Reshaping a minibinder against a RICIN domain-containing protein

The surface this binder covers, on a RICIN domain-containing protein from Nonomuraea, is made largely of loops rich in serine, threonine and glycine, with neighboring strands that contribute valine, histidine and tryptophan. The binder is a chain of 63 residues with three helices. All structures and outcomes here are computed rather than measured, with effects on binding inferred from models of the complex.

Target sequence: MRPALGRTALAIAAAAALTAAMVTPSQADASAATYFTLKNQDSGLCLDSNLNGSVYTMRCNGGHYQQWRFVDGQTTRQKLYKNRATGLCLINYMQNGVETGTCDATWWKQNWDSYSDGRIVCVTSSGVHWTLYDKRNSTGVFTTSGSVTPLSAAKWTRRNV

Starting binder: MTDEERFLASATPEEREFYRRYREAMRAEGIPLEDPRDTPAQGRAFRRFLYRYYGEPVPEELR

The two are predicted to dock like this:
């Protein structure tokens, strides 16, 4: 007698791999996610967020609250920063601070230009550039329209996990 | 010092040119620049500007 477990139990992803094999994670889940850490070049601390939407730096610990991924933004050049643990995206509230919240790719406050030198910059609705930085002698993360001193406090090393 | 003045004091030539063209484009679309309110119309105008600034076709859903 032959087992009837056939192809539907195996890597056939037709109607979707029908079985527990059909619950093979969608290739979109595996293919979309390149997570990374963001380590501040001045403080040596990693960008972190929590379920309350607070944003700060802390000792790099490899945890999912310190892992981020890109989400496509308003154009092919701008990106959202989505936290792996919370699913919330980085928001530039300018003088009112930096938070995470529900991702909205159409909102300029969540759209960031990521420079090869490590700067992460949000352009406001008035055309002003605001740069993400880690404030010395604190865990506070802010943006500013002005210069950052030292410049390395405005630079983040992205490292894939 | 306003945030705009602070920005312009340290802006690169490229950032100043982006800033100039951005404000010109928003004004041409009738988007108020003195009011920082986030409106859907402002968001669409900003996206249209970005595509044009980078020399890319504006997506149909933005028209």
């Amino acid at each position: 007698m032959r087992p009837a477990l056939g192809r539907t139990a195996l890597a056939i992803a037709a109607a979707a791999a029908l079985t527990a094999a059909m619950v093979t994670p969608s290739q979109a889940d595996a293919s979309a996610a390149t997570y990374f850490t963001l380590k501040n070049q001045d403080s040596g601390l990693c960008l972190d967020s929590n379920l309350n939407g607070s944003v700060y730096t802390m000792r790099c610990n490899g945890g999912h609250y310190q892992q981020w991924r890109f989400v496509d933004g308003q154009t092919t050049r701008q990106k959202l920063y989505k936290n792996r643990a919370t699913g919330l995206c980085l928001i530039n509230y300018m003088q009112n601070g930096v938070e995470t919240g529900t991702c909205d790719a159409t909102w300029w406050k969540q759209n960031w230009d990521s420079y090869s030198d490590g700067r992460i910059v949000c352009v406001t609705s008035s055309g002003v550039h605001w740069t993400l930085y880690d404030k010395r002698n604190s865990t506070g993360v802010f943006t500013t329209s002005g210069s950052v001193t030292p410049l390395s406090a405005a630079k983040w090393t992205r490292r894939n996990v | 010092m306003t945030d705009e003045e602070r920005f312009l004091a340290s802006a690169t030539p490229e950032e100043r040119e982006f800033y100039r063209r951005y404000r010109e484009a928003m004004r041409a679309e009738g988007i108020p620049l003195e009011d920082p309110r986030d409106t859907p119309a402002q968001g669409r105008a900003f996206r249209r500007f970005l595509y044009r600034y980078y020399g890319e076709p504006v997506p149909e859903e933005l028209r």

At the start, the binder's first helix lies against target V128 to W130, S145 and G146. Its second helix covers target V123, S125 to G127 and H129, and its third reaches the target loop around Q74 to R77. Each step makes one or more replacements in the working design, the best so far, and is compared with it.

Step 1. With E15->K, F18->E, Y19->E and F46->Y, predicted binding is much weaker. In the starting binder, E15 and F18 rest against target H129, Y19 against target G127, and F46 against target W108 and V123, which F18 also touches. The variant has no reliable placement on the target. Exchanging two aromatic rings for carboxylates plausibly removes useful packing, but the four effects cannot be separated. The starting binder remains the working design.

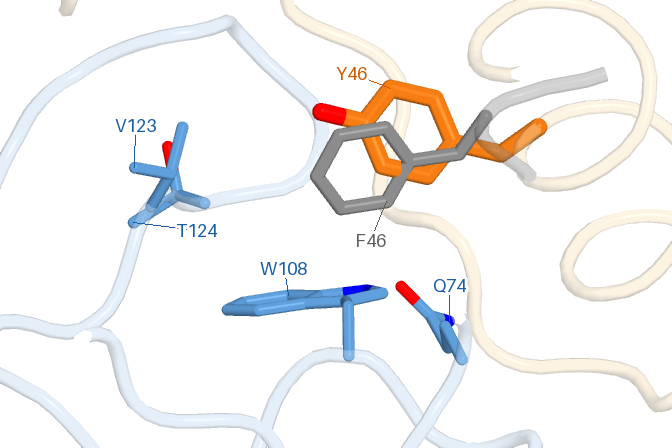
F46->Y is overlaid on the earlier pose near target Q74, W108 and V123, with the old side chain gray, the new one orange and target residues blue. Each close-up shows one of several predicted models, with close polar atoms joined by dashes; the discussion ignores those that don't recur across predictions.

Step 2. R37->K, L50->Y and E56->S together make predicted binding much stronger. In the third helix, L50 touches target Q74 and T75, whereas Y50 lies against target T75, R77 and Q78 and hydrogen-bonds to target D113. Tyrosine's longer reach and polar tip seem suited to this polar patch. S56 gives up the hydrogen bond from E56 to target T76, though binder Y51 now packs there. Loop position 37 makes no lasting contact either way. Y50 is the likeliest contributor, but it is not tested alone. All three replacements enter the working design.

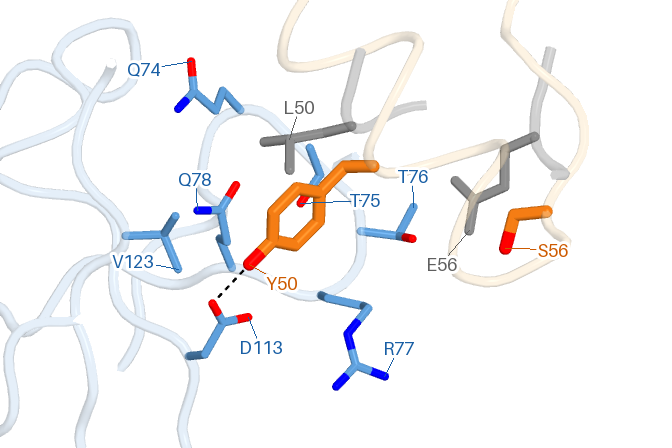
L50->Y and E56->S are shown with target Q74 to Q78, D113 and V123.

Step 3. The combination Y19->H, D38->V, R47->H and Y50->R gives far weaker predicted binding. The working design has hydrogen bonds from D38 to target W108, from R47 to the backbone of target Q74, and from Y50 to target D113, while Y19 covers target G127. Valine has no polar side-chain group, and histidine lacks arginine's reach. R50 might pair with D113 in principle, but no dependable pose emerges to support that idea. The set is dropped.

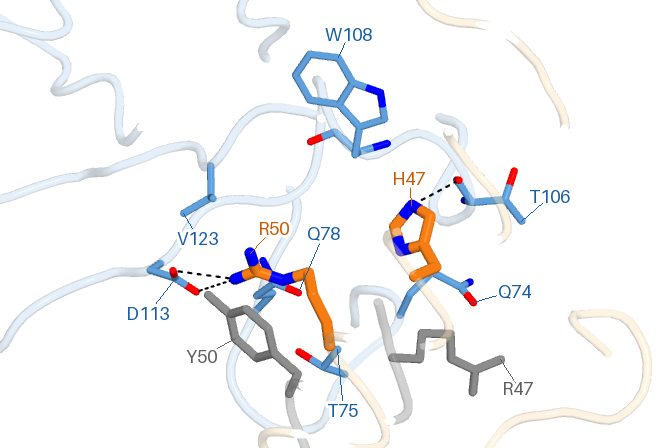
Y50->R and R47->H appear beside target Q74, T75, Q78 and D113.

Step 4. After E15->R, Y22->Q, P36->H and R47->T, predicted binding weakens sharply. Binder E15 forms a salt bridge with target R119 in the working design, so arginine here would put like charges together. Y22 lies along target S125 to G127 and hydrogen-bonds to the S125 backbone, and glutamine offers no comparable flat face. Threonine probably falls short of the bond R47 makes to target Q74, while P36 only grazes the target. These explanations are tentative because the variant cannot be placed with confidence. None of the replacements is kept.

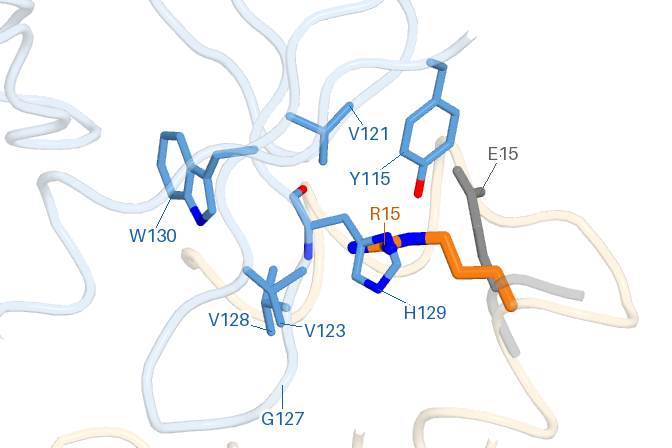
E15->R is overlaid on the earlier pose among target Y115, V121, V123 and H129.

Step 5. K37->R on its own makes predicted binding stronger. Neither lysine nor arginine at this binder loop position holds a steady contact with the target, and both are positively charged, so the contacts do not explain the gain. R37, the original residue, returns to the working design.

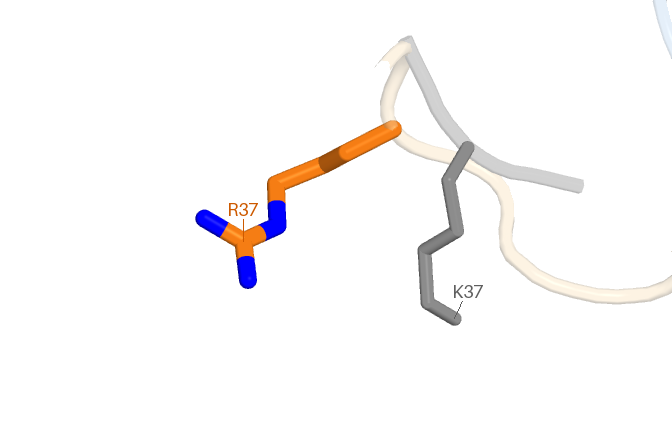
K37->R is shown with no target residue close enough to be drawn.

Step 6. For R23->A alone, predicted binding is much weaker. R23 reaches from the binder's second helix to hydrogen-bond with the backbone of target S126. Alanine makes no lasting contact, although binder L33 now packs against that serine. The lost bond may matter in this particular sequence, but a single comparison cannot show that it is always needed. The working design is unchanged.

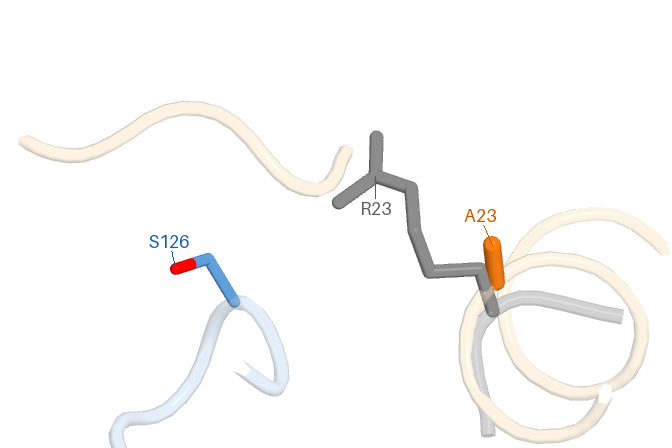
R23->A is shown next to target S126.

Step 7. Making R23->A, A25->F, R37->K and Y54->F at once yields stronger predicted binding. Position 23 again loses its bond to target S126, and positions 25 and 37 have no steady target contact before or after. F54 packs against target R77 as Y54 does, suggesting that the ring suffices without its hydroxyl. Elsewhere, binder D38 gains a hydrogen bond to target S125, which may offset the loss. The contacts do not settle why the set succeeds, yet it includes A23 and K37, each the poorer choice when compared singly. A replacement's effect evidently can depend on the surrounding sequence. All four are carried forward.

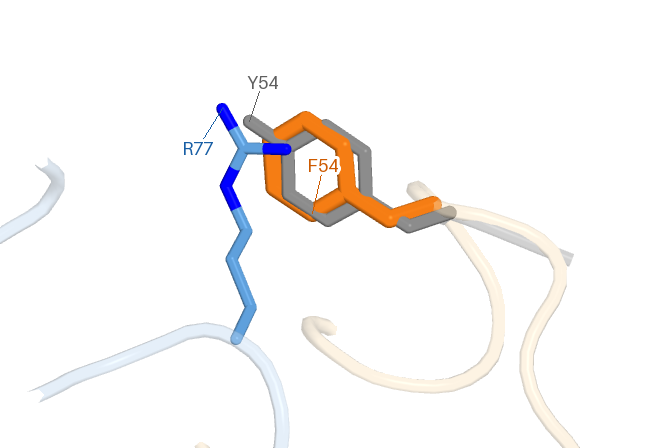
Y54->F is shown against target R77.

Step 8. E4->L, R6->H, F7->L and Y22->H leave predicted binding far weaker. In the binder's first helix, E4 only brushes target V128, but R6 lies on target S145 and G146, and F7 on target V128 and H129. Shortening these two side chains, along with Y22 over the target's S125 loop, may loosen both helices at once. No trustworthy pose is found, and the set is discarded.

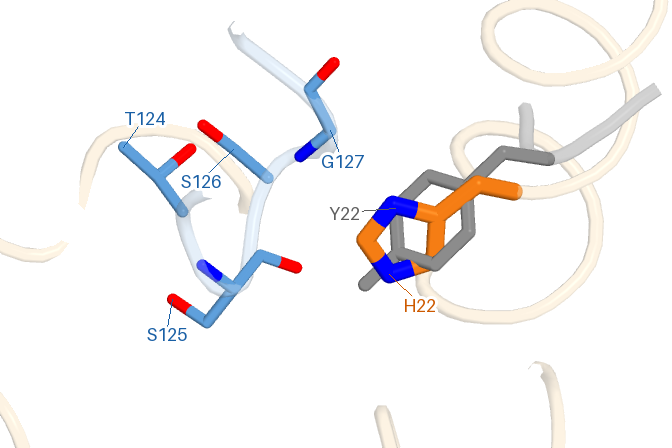
Y22->H is shown beside target T124, S125, S126 and G127.

Step 9. The single replacement L33->F makes predicted binding much weaker. Both leucine and phenylalanine pack against target S126 from the binder's loop, so the contacts leave the drop unexplained. The larger, stiffer ring may fit poorly at this edge of the interface. L33 stays.

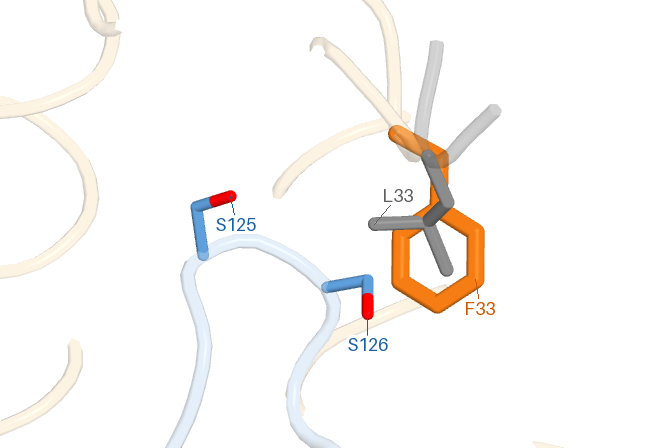
L33->F appears near target S125 and S126.

Step 10. With S10->D, Q42->S, Y50->V and S56->M, predicted binding is again far weaker. Binder S10 hydrogen-bonds to the backbone of target S147, Q42 packs on target S125, and S56 hardly meets target T76. Y50 by now touches target V123 as well as its earlier partners. Valine could neither span that patch nor bond to target D113, making it a plausible cause among several. The variant lacks a reliable pose and is set aside.

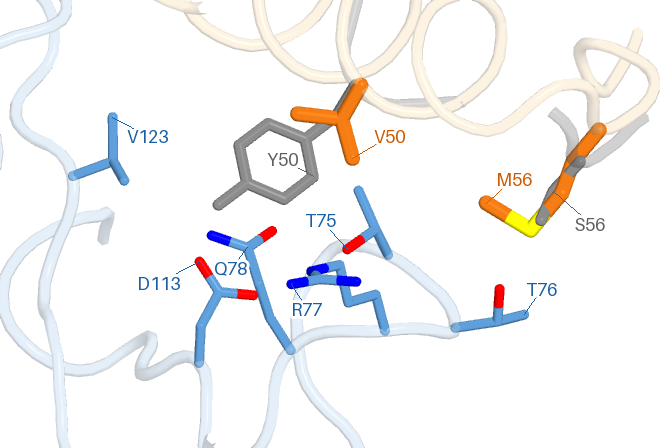
Y50->V and S56->M are overlaid on the earlier pose near target T75 to Q78, D113 and V123.

Step 11. E15->A, Y19->E, L33->A and F46->N produce much weaker predicted binding. Alanine at binder position 15 cannot keep the salt bridge to target R119. The other replacements take away nonpolar surface: Y19 over target G127, L33 against target S126, and F46, which now sits between target Q74 and V123. The combined loss may be why no convincing complex is modelled. The working design keeps all four existing residues.

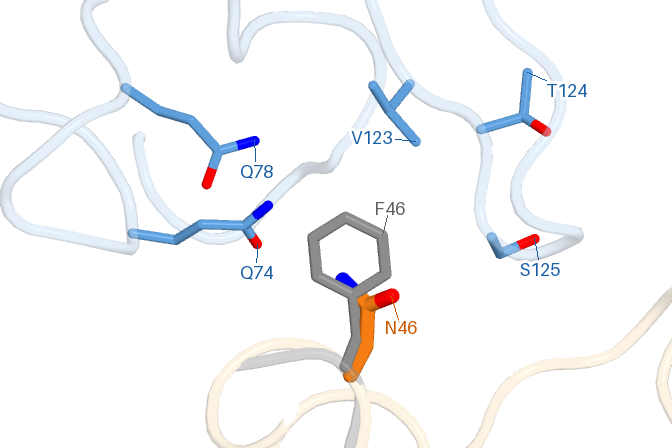
F46->N is overlaid on the earlier pose near target Q74, Q78, V123 and S125.

Step 12. When E4->M, R6->N, F18->H and R47->K are combined, predicted binding comes out far weaker. Some contacts are new: M4 packs on target V128, H18 hydrogen-bonds to target H129, binder F7 forms a backbone hydrogen bond with target S145, and binder S10 touches target G146. However, H18 loses phenylalanine's contact with target V123, and N6 no longer reaches G146. K47 still packs on target Q74 and T75 but lacks arginine's backbone bond, and binder D38 loses its bond to target W108. The new contacts apparently fail to compensate, and the set is not adopted.

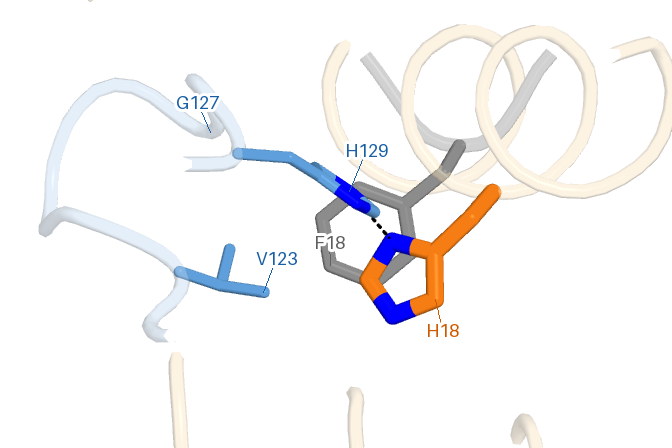
F18->H is shown with target V123, G127 and H129.

Step 13. F7->H, S10->L and F46->A bring a large weakening of predicted binding. Histidine puts a more polar ring where binder F7 meets target V128 and H129. Leucine adds bulk and removes the hydroxyl where S10 meets target S147, and alanine leaves little of F46 to touch target V123. Any of these could account for the absence of a dependable pose. None is retained.

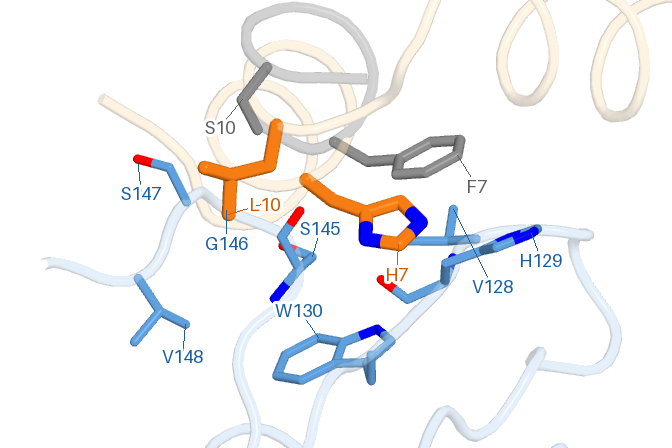
F7->H and S10->L are overlaid on the earlier pose near target V128 to W130 and S145 to V148.

Step 14. With only Y51->S, predicted binding is much weaker. Y51, in the binder's third helix, packs against target T75 and T76 and hydrogen-bonds to the T76 backbone. Serine also has a hydroxyl, but it sits much closer to the helix, and the variant finds no secure placement. The ring probably supplies both packing and reach. Y51 stays.

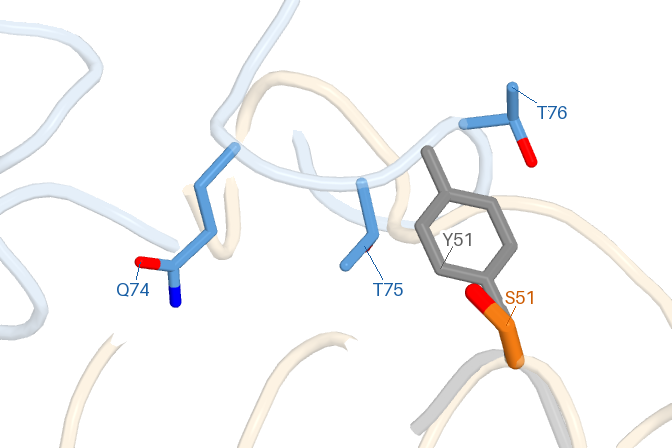
Y51->S is overlaid on the earlier pose beside target Q74, T75 and T76.

Step 15. F46->I, also made alone, leads to far weaker predicted binding. Binder F46 packs against target Q74 and V123, while the isoleucine variant has no reliable pose. Isoleucine is hydrophobic too, so size and flat shape seem to count. Tyrosine, asparagine and alanine here also appear in losing sets, consistent with a specific fit for phenylalanine, which is kept.

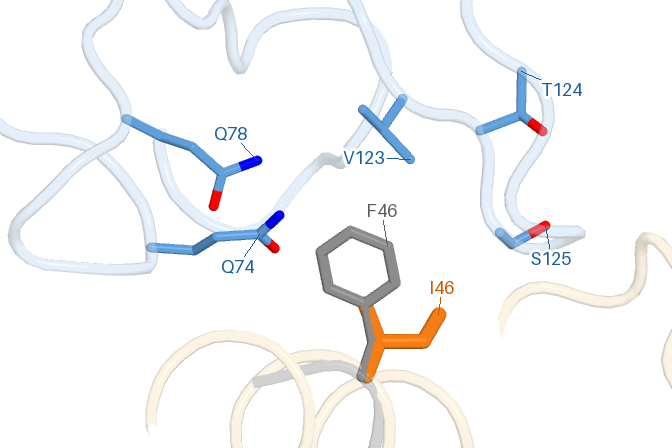
F46->I is overlaid on the earlier pose near target Q74, Q78, V123 and S125.

Step 16. Together, F7->L, E15->K and Y50->Q make predicted binding much weaker. Leucine removes the ring against target V128 and H129, lysine reverses the charge facing target R119, and glutamine replaces the tyrosine that reaches target D113. All three helices are affected and no pose is well supported, so the loss cannot be assigned to one position. The set is dropped.

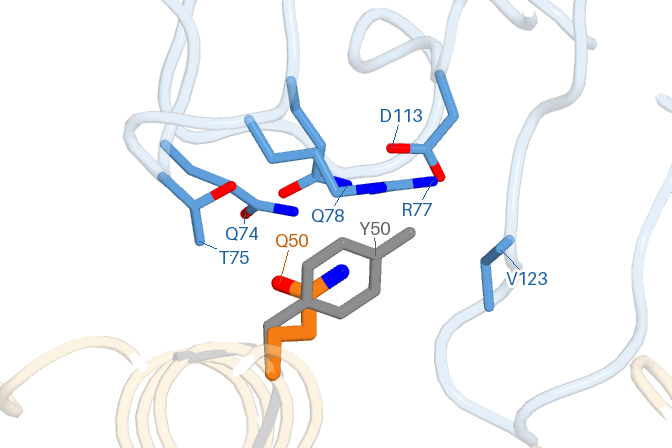
Y50->Q is overlaid on the earlier pose among target T75, R77, Q78 and D113.

The best design overall comes from step 7. It differs from the start by R23->A, A25->F, R37->K, L50->Y, Y54->F and E56->S. Its interface is modelled with confidence, and its predicted binding is much stronger than the starting binder's.

Final binder: MTDEERFLASATPEEREFYRRYAEFMRAEGIPLEDPKDTPAQGRAFRRFYYRYFGSPVPEELR

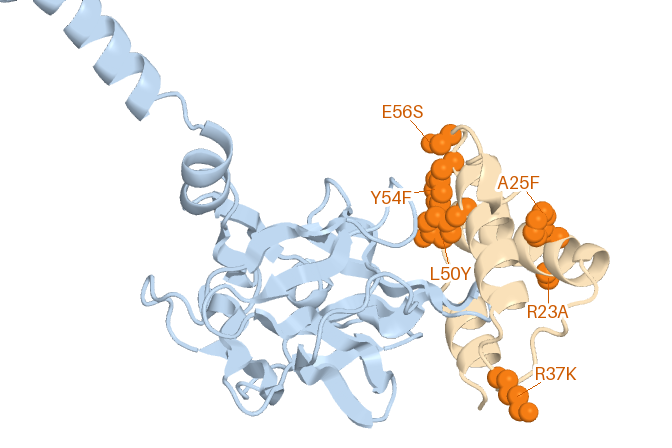
The whole final complex is shown with the target pale blue, the binder pale orange and the side chains that differ from the start as orange spheres.

Against this target, the predictions favor aromatic side chains laid over its loops and strands, supported by hydrogen bonds that often reach its backbone. Single replacements give the clearest evidence: phenylalanine at binder position 46 against target Q74 and V123, tyrosine at 51 along target T75 and T76, and leucine rather than phenylalanine at 33 beside target S126. Tyrosine at 50, bonded to target D113, belongs to the largest predicted gain, and either tyrosine or phenylalanine at 54 covers target R77.

Combined replacements give less direct support for the binder's F7 and F18 around target H129, Y19 and Y22 over the target's S125 to G127 loop, and the long R6 side chain on target S145 and G146. The models likewise favor an acidic E15 facing target R119, a small polar S10 at target S147, D38 bonded to target W108 and S125, and R47 reaching the backbone of target Q74. Preferences at binder positions 23 and 37 appear to depend on context. The predictions argue against shrinking the interface rings or exchanging them for charged groups, placing a positive charge opposite target R119, and giving up established packing for a new hydrogen bond.